The starting design is an antibody Fv modelled against a DUF1653 domain-containing protein from Eubacteriales. Its heavy chain lies along an acidic target loop, while its light chain covers a neighbouring patch of basic and aromatic side chains.

Target: MREVVVNRLYRHFKGNFYYVKDVAQHTETGEMMVVYQAMYGGYGTFVRPVDMFLEEVDPEREDNVTGQKYRFELYEK

Starting design: VH: QVQLVQSGAEVKKPGASVKVSCKAFGYTFTDHRIHWVRQAPGQGLEWVGWIGPKKDITRYAQKFQGRVTMTRDTSISTAYMELSRLRSDDTAVYYCARLPDNPANSALAYWGQGTMVTVSS VL: DIQMTQSPSSVSASVGDRVTIACQASQSVDDSLNWYQQRPGKAPQLLIYKADNLQSGVPSRFSGSGSGTDFTLTINSLQPEDFATYYCQQFEREPRTFGGGTKLEIK

Structure prediction before any mutation:
């Protein structure tokens, strides 16, 4: 089972890069959330449940241009 | 110029099947998937699924799983969508569509003209 | 499935007006949101992809904004040809899902 590595770059399966800033607990729901920032465009910051951030992606999706197994993969240069 | 040309309107009874065709022009058919989207009269748009370009790999929205079959004939650059066990709420215009050349820009950029399928008792 | 909620369902406006249409996702779709225009009796046409990228050939009076769950389509200085129905569509997860549409009518 993968765990989120904070302060690291991740590649989304569509080819764009995101920087994971933190993992935080949503105070109202108790749900653990990944806080991550797009490294393109307006550099938006997003949140997503940890389980959804770590999930697999369909390798046959037309827009899976990297061919990667996971929606977000840790970028290791 | 990319163009998708669909077969003509169909009238069917409940329980029957319908097969809609989508002929592609202006690009290499085997380089791109064909998506299918439907729209009931006066209603919004609903994605049905897609068929792959080089293999007969398909993906269907769960609500159509078991009733829809997508196929293709690469020799005539044509994709097909067959919907079985038709119900009155399957009455809709059915569109084929294609993504842009760069699939990371994951939008339905090219559309067929639509095929009206009417299911009535 | 990700539900997409559009508001308003219809709007009346005059040529030259500025109109804003909202789209809200039931969960984050990041920037994976497209906008389409559909004129009566015609297939939808792509206007904007990935939240704020204008499709080639689309007039600059159209613009998109937003990320995550809240998105906006803005039409500046409405023209007669802009009276149509507008749909948002997310592609972060399959099945792709569309908003219910916003019908823009002449006042």
């Amino acid at each position: 089972m993968r765990e989120v590595v904070v302060n690291r770059l991740y590649r989304h399966f569509k080819g764009n890069f995101y920087y994971v800033k933190d993992v935080a607990q949503h105070t109202e729901t108790g749900e653990m959330m990944v806080v991550y920032q797009a490294m393109y465009g307006g550099y938006g910051t997003f949140v997503r449940p940890v389980d959804m951030f770590l999930e697999e992606v369909d390798p046959e999706r037309e827009d899976n241009v990297t061919g990667q197994k996971y929606r977000f993969e840790l970028y290791e240069k | 110029q990319v163009q998708l040309v669909q077969s003509g309107a169909e009238v069917k009874k409940p329980g029957a099947s319908v097969k809609v065709s989508c002929k592609a022009f202006g690009y290499t058919f085997t380089d791109h998937r064909i998506h299918w989207v439907r729209q009931a009269p006066g209603q919004g748009l609903e994605w049905v699924g897609w068929i792959g370009p080089k293999k007969d790999i398909t993906r269907y929205a769960q609500k159509f799983q078991g009733r829809v079959t997508m196929t293709r004939d690469t020799s005539i650059s044509t994709a097909y969508m067959e919907l079985s066990r038709l119900r009155s709420d399957d009455t809709a215009v059915y569109y084929c569509a294609r993504l842009p050349d760069n699939p990371a820009n994951s939008a339905l950029a090219y559309w067929g003209q639509g095929t009206m399928v009417t299911v009535s008792s | 499935d990700i539900q997409m909620t559009q508001s308003p369902s219809s709007v009346s406006a005059s040529v030259g007006d500025r109109v804003t249409i909202a789209c809200q996702a039931s969960q984050s779709v990041d920037d994976s949101l497209n906008w389409y225009q559909q004129r009566p009796g015609k297939a939808p046409q792509l206007l904007i992809y990935k939240a704020d990228n204008l499709q080639s050939g689309v007039p600059s009076r159209f613009s998109g904004s937003g990320s995550g769950t809240d998105f906006t389509l803005t039409i500046n200085s409405l023209q007669p040809e802009d009276f149509a129905t507008y749909y948002c569509q997310q592609f972060e997860r399959e099945p792709r899902t569309f908003g219910g549409g916003t019908k823009l009518e002449i006042k």

Antibody residues are labelled heavy or light and numbered sequentially along each chain; all others belong to the target. The heavy chain meets D58, E60, E62 and D63, and the light chain reaches K14, R48, R61 and R71, along with Y36 and Y40. All structures and binding effects here come from prediction, not from experiments.

## Light D31V

The first replacement, light D31V, raises a flag for a large predicted loss of affinity. In the template, meaning the best design so far, this CDR-L1 aspartate hydrogen-bonds to Y40 and rests against it. Valine's side chain cannot make that bond, which may explain the loss, though the variant has no reliable pose to inspect.

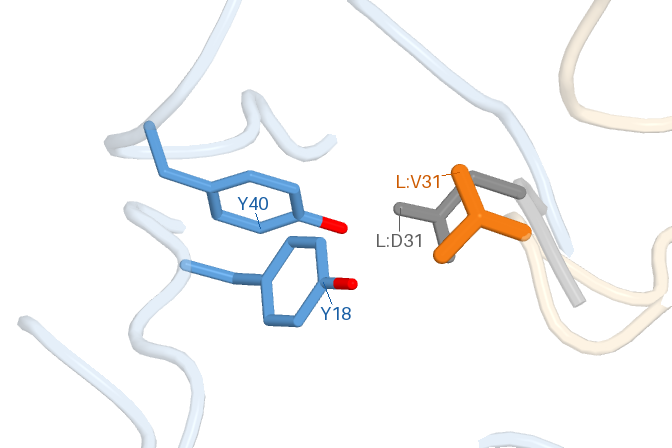
Light D31V beside Y18 and Y40, with the old side chain gray, the new one orange and target residues blue. In every panel, a dashed line is a polar contact in that particular model; only those that persist from model to model count as bonds in the text.

## Heavy S106E

The predicted effect of heavy S106E is much weaker binding. The small CDR-H3 serine hydrogen-bonds to D63, and with glutamate the complex cannot be placed with confidence. A longer, negative side chain plausibly sits badly beside that aspartate.

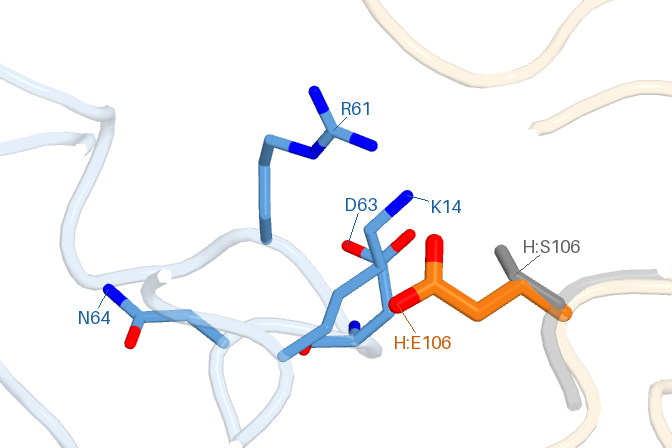
Heavy S106E, laid onto the template's pose, near K14, R61, D63 and N64.

## Heavy W50Y, heavy P103S and light R93L

If we introduce heavy W50Y, heavy P103S and light R93L, we can expect far looser binding. In the template, heavy W50 leans on E60, heavy P103 touches E62, and light R93 contacts M52 and pairs with E55. The variant's pose is uncertain, and the blame cannot be divided among the three.

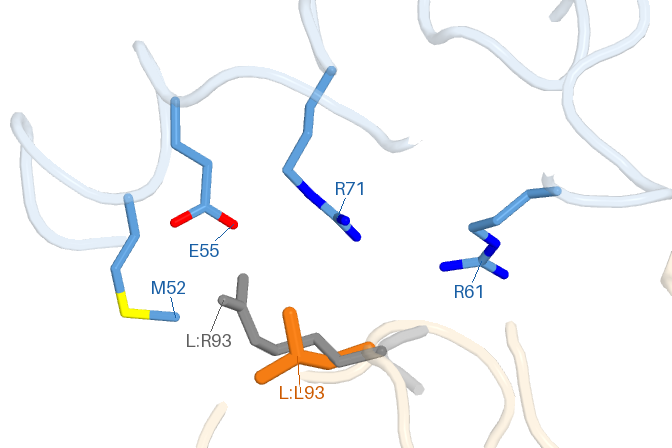
Light R93L, overlaid on the template's pose, with M52, E55, R61 and R71.

## Heavy R33H

The heavy R33H variant is predicted to bind the target far better, and it becomes the template. Histidine gives up arginine's salt bridge to E60 but keeps the hydrogen bond to that residue's backbone and the contacts with E62. Meanwhile, E62 trades a hydrogen bond with heavy H35 for one with heavy H32. A compact fit in CDR-H1 may matter more than positive charge, even against an acidic loop.

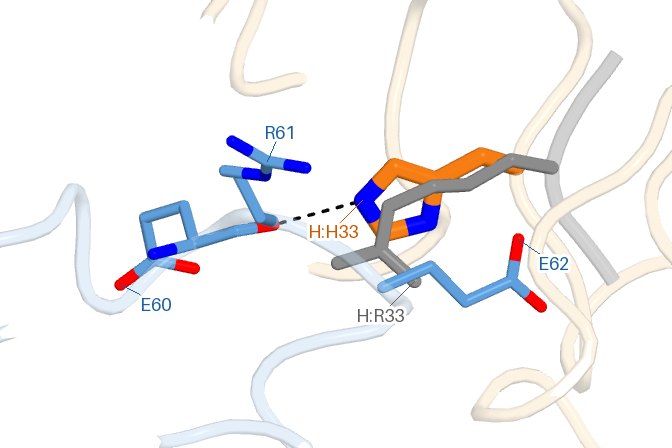
Heavy R33H alongside E60, R61 and E62.

## Heavy W50L, heavy S106T and light S28L

With heavy W50L, heavy S106T and light S28L, the antibody is expected to bind much worse, and the prediction finds no dependable pose. The replacements remove the ring against E60, add a methyl group beside D63 and enlarge a residue that only grazes the target. Their separate effects are unknown.

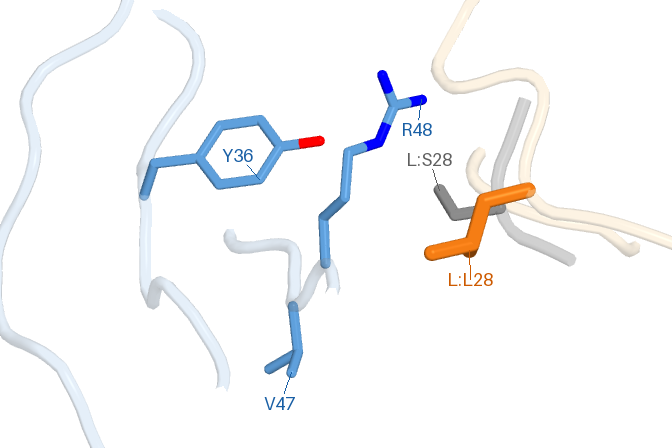
Light S28L near Y36, V47 and R48.

## Heavy S106D

Heavy S106D is flagged for a large drop in computed affinity. Aspartate gains a salt bridge to K14, but it loses serine's hydrogen bond to D63 and puts a negative charge beside that residue. Repulsion from D63 would account for both this result and the glutamate one.

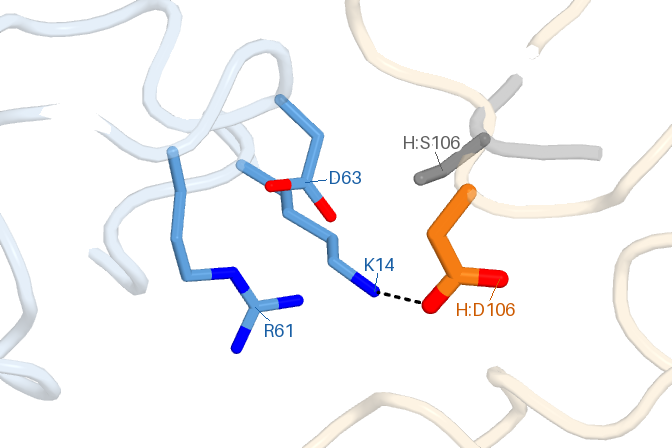
Heavy S106D with K14, R61 and D63.

## Heavy H32K

The expected effect of heavy H32K is that binding gets neither stronger nor weaker. A hydrogen bond to E62 becomes a salt bridge, suggesting that either kind of polar partner serves. The template keeps histidine.

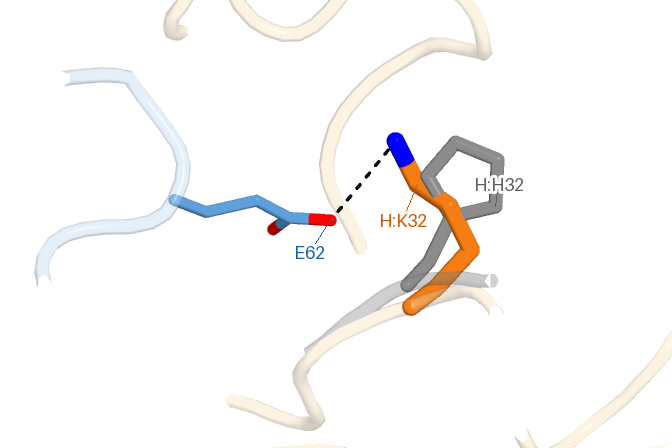
Heavy H32K next to E62.

## Heavy I57K, heavy P103N and light S32Q

Introduce heavy I57K, heavy P103N and light S32Q, and modelled binding becomes far looser. The original residues contact E60, touch E62 and hydrogen-bond to K14, respectively. Longer or more polar side chains could disturb these close fits, but without a trustworthy pose the cause stays open.

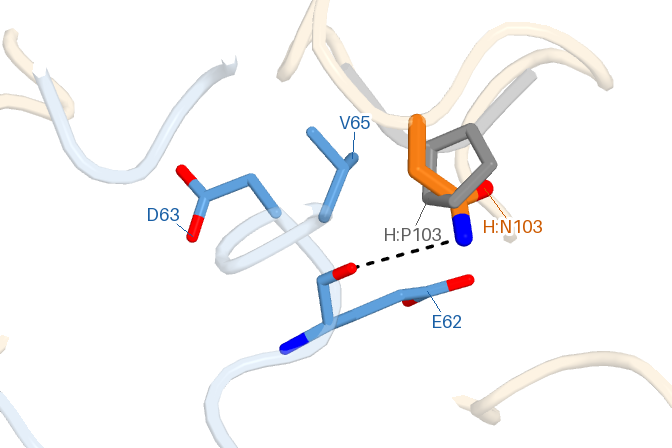
Heavy P103N near E62, D63 and V65.

## Heavy W50F

The heavy W50F variant is predicted to bind much worse. Tryptophan in CDR-H2 lies against E60, and the smaller phenylalanine yields no convincing complex. An aromatic ring alone seems insufficient, so the broad indole may be needed. That also fits the earlier combinations containing tyrosine or leucine here.

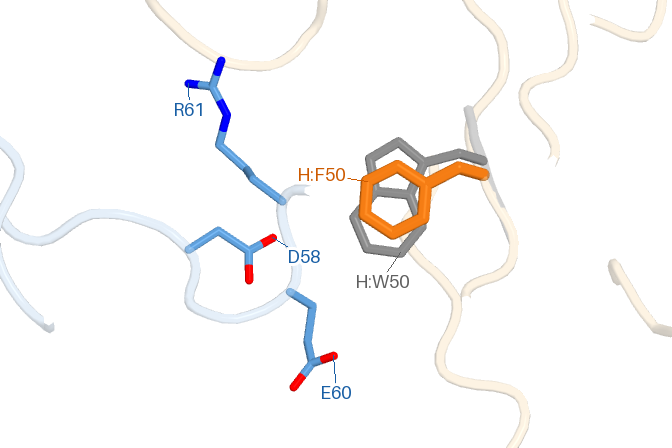
Heavy W50F beside D58, E60 and R61.

## Heavy H32Y, heavy H33R and light F91S

The variant with heavy H32Y, heavy H33R and light F91S binds far worse, by prediction. Tyrosine loses the hydrogen bond to E62, arginine restores the E60 salt bridge, and serine exchanges packing against K14 for a backbone hydrogen bond. Undoing the favourable heavy R33H probably contributes, though the other replacements may too.

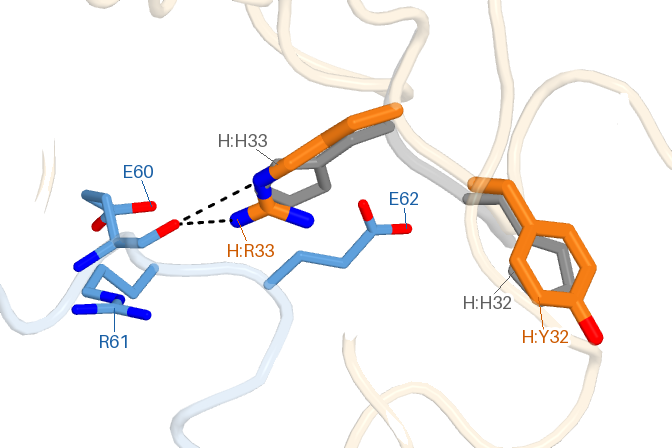
Heavy H33R and H32Y with E60, R61 and E62.

## Light R93Y

The flag on light R93Y is a predicted affinity gain, and the template takes it on. This CDR-L3 arginine pairs with E55 but sits close to the positive R71. Tyrosine instead hydrogen-bonds to R48 and nestles against R48, M52 and R71, while light Q27 gains contact with P49 and light D30 with Y18. Better packing and less repulsion apparently outweigh the lost salt bridge.

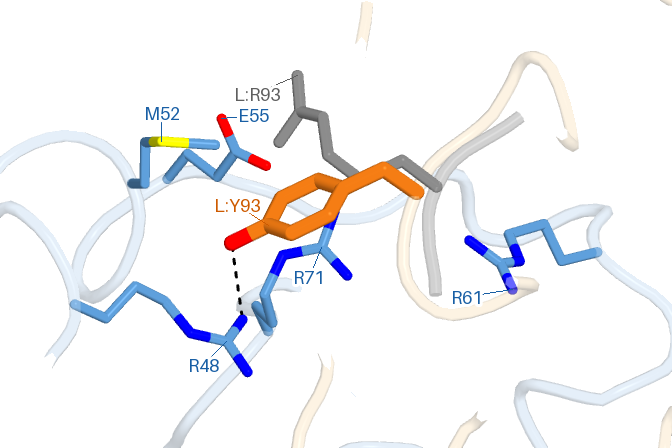
Light R93Y among R48, M52, E55, R61 and R71.

## Heavy G52N, heavy S106T and light F91D

The predicted effect of heavy G52N, heavy S106T and light F91D is stronger binding, so all three enter the template. Light D91 forms a salt bridge with K14, despite lying near D63, and heavy T106 hydrogen-bonds to K14 where serine bonded to D63. Heavy N52 only brushes E60, though heavy K55 now pairs with it.

Heavy H33 loses its bond to the E60 backbone, and heavy L99 and P103 come away from E62. Closer engagement of K14 may compensate, but no single replacement can claim the gain.

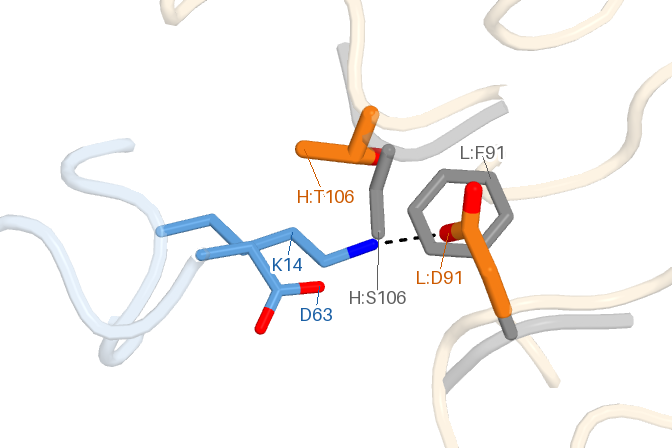
Light F91D and heavy S106T around K14 and D63.

## Light D91R

If we introduce light D91R, we should expect looser binding. The backbone hydrogen bonds to K14 and R61 survive, but K14 now faces a positive charge and loses contact with heavy T106. Charge reversal is the likely cause, even though light E92 picks up a salt bridge to K14.

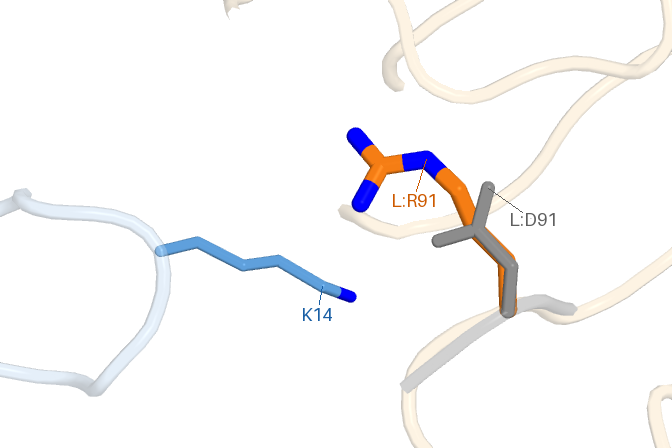
Light D91R beside K14.

## Heavy H35Y

The heavy H35Y variant is modelled to bind about as well as the template, which stays unchanged. Tyrosine reaches E62 with a hydrogen bond just as heavy H32 loses its own, so the changes may cancel. A new salt bridge between light R96 and D63 brings no evident net benefit.

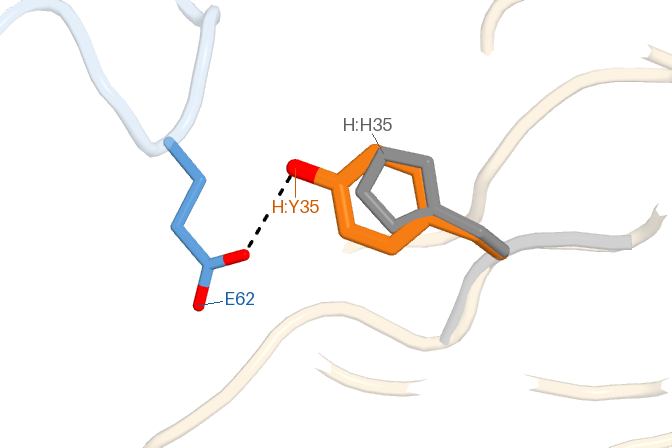
Heavy H35Y next to E62.

## Heavy T106Y, light E92W and light E94D

The variant with heavy T106Y, light E92W and light E94D probably binds far worse, judging by the prediction. Heavy Y106 loses the hydrogen bond to K14. Light W92 packs broadly but gives up the H12 hydrogen bond and the salt bridges to R48 and R71, while the shorter light D94 no longer pairs with R61. Bulk seems a poor substitute for these polar contacts, though the individual costs are unresolved.

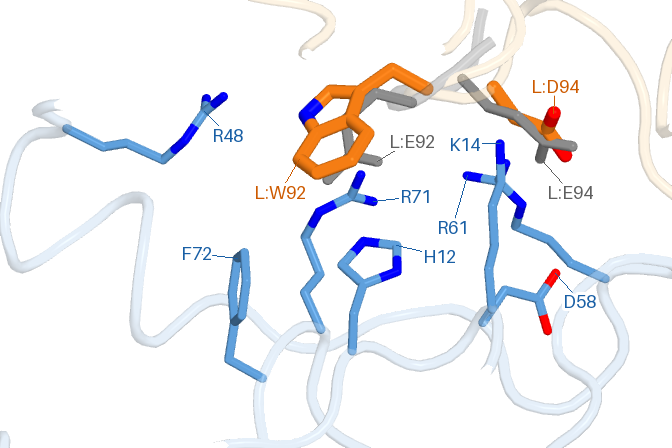
Light E92W and E94D with H12, K14, R48, D58, R61, R71 and F72.

## What the target wants

The best design overall carries heavy R33H, G52N and S106T with light F91D and R93Y, and is predicted to bind far better than the start.

Final design: VH: QVQLVQSGAEVKKPGASVKVSCKAFGYTFTDHHIHWVRQAPGQGLEWVGWINPKKDITRYAQKFQGRVTMTRDTSISTAYMELSRLRSDDTAVYYCARLPDNPANTALAYWGQGTMVTVSS VL: DIQMTQSPSSVSASVGDRVTIACQASQSVDDSLNWYQQRPGKAPQLLIYKADNLQSGVPSRFSGSGSGTDFTLTINSLQPEDFATYYCQQDEYEPRTFGGGTKLEIK

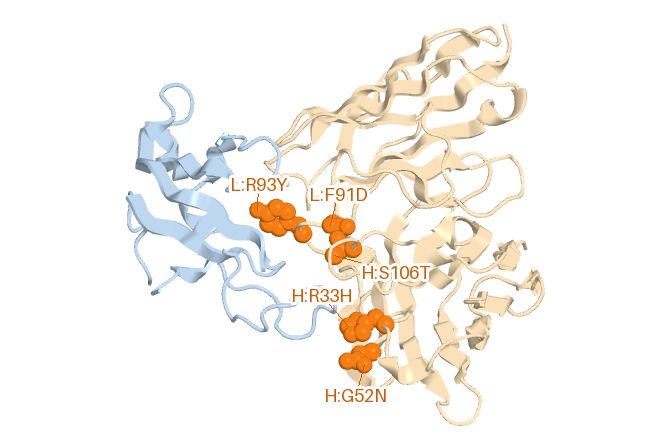
The final complex, with the target pale blue, the antibody pale orange and side chains that differ from the start as orange spheres.

Along the acidic loop, the predictions favour fit over added positive charge: histidine at heavy 33, tryptophan at heavy 50 and a polar partner for E62 at heavy 32 or 35. At heavy 106, between K14 and D63, they favour a small hydroxyl-bearing side chain.

On the light chain, they prefer aspartate at 31 for Y40 and tyrosine at 93 against R48, M52 and R71. The best design also meets K14 with aspartate at light 91 and the target's arginines with glutamates at light 92 and 94, although support for those glutamates comes only from a combined variant. The predictions argue against acids at heavy 106, smaller residues at heavy 50, valine at light 31, and arginine at heavy 33, light 91 or light 93.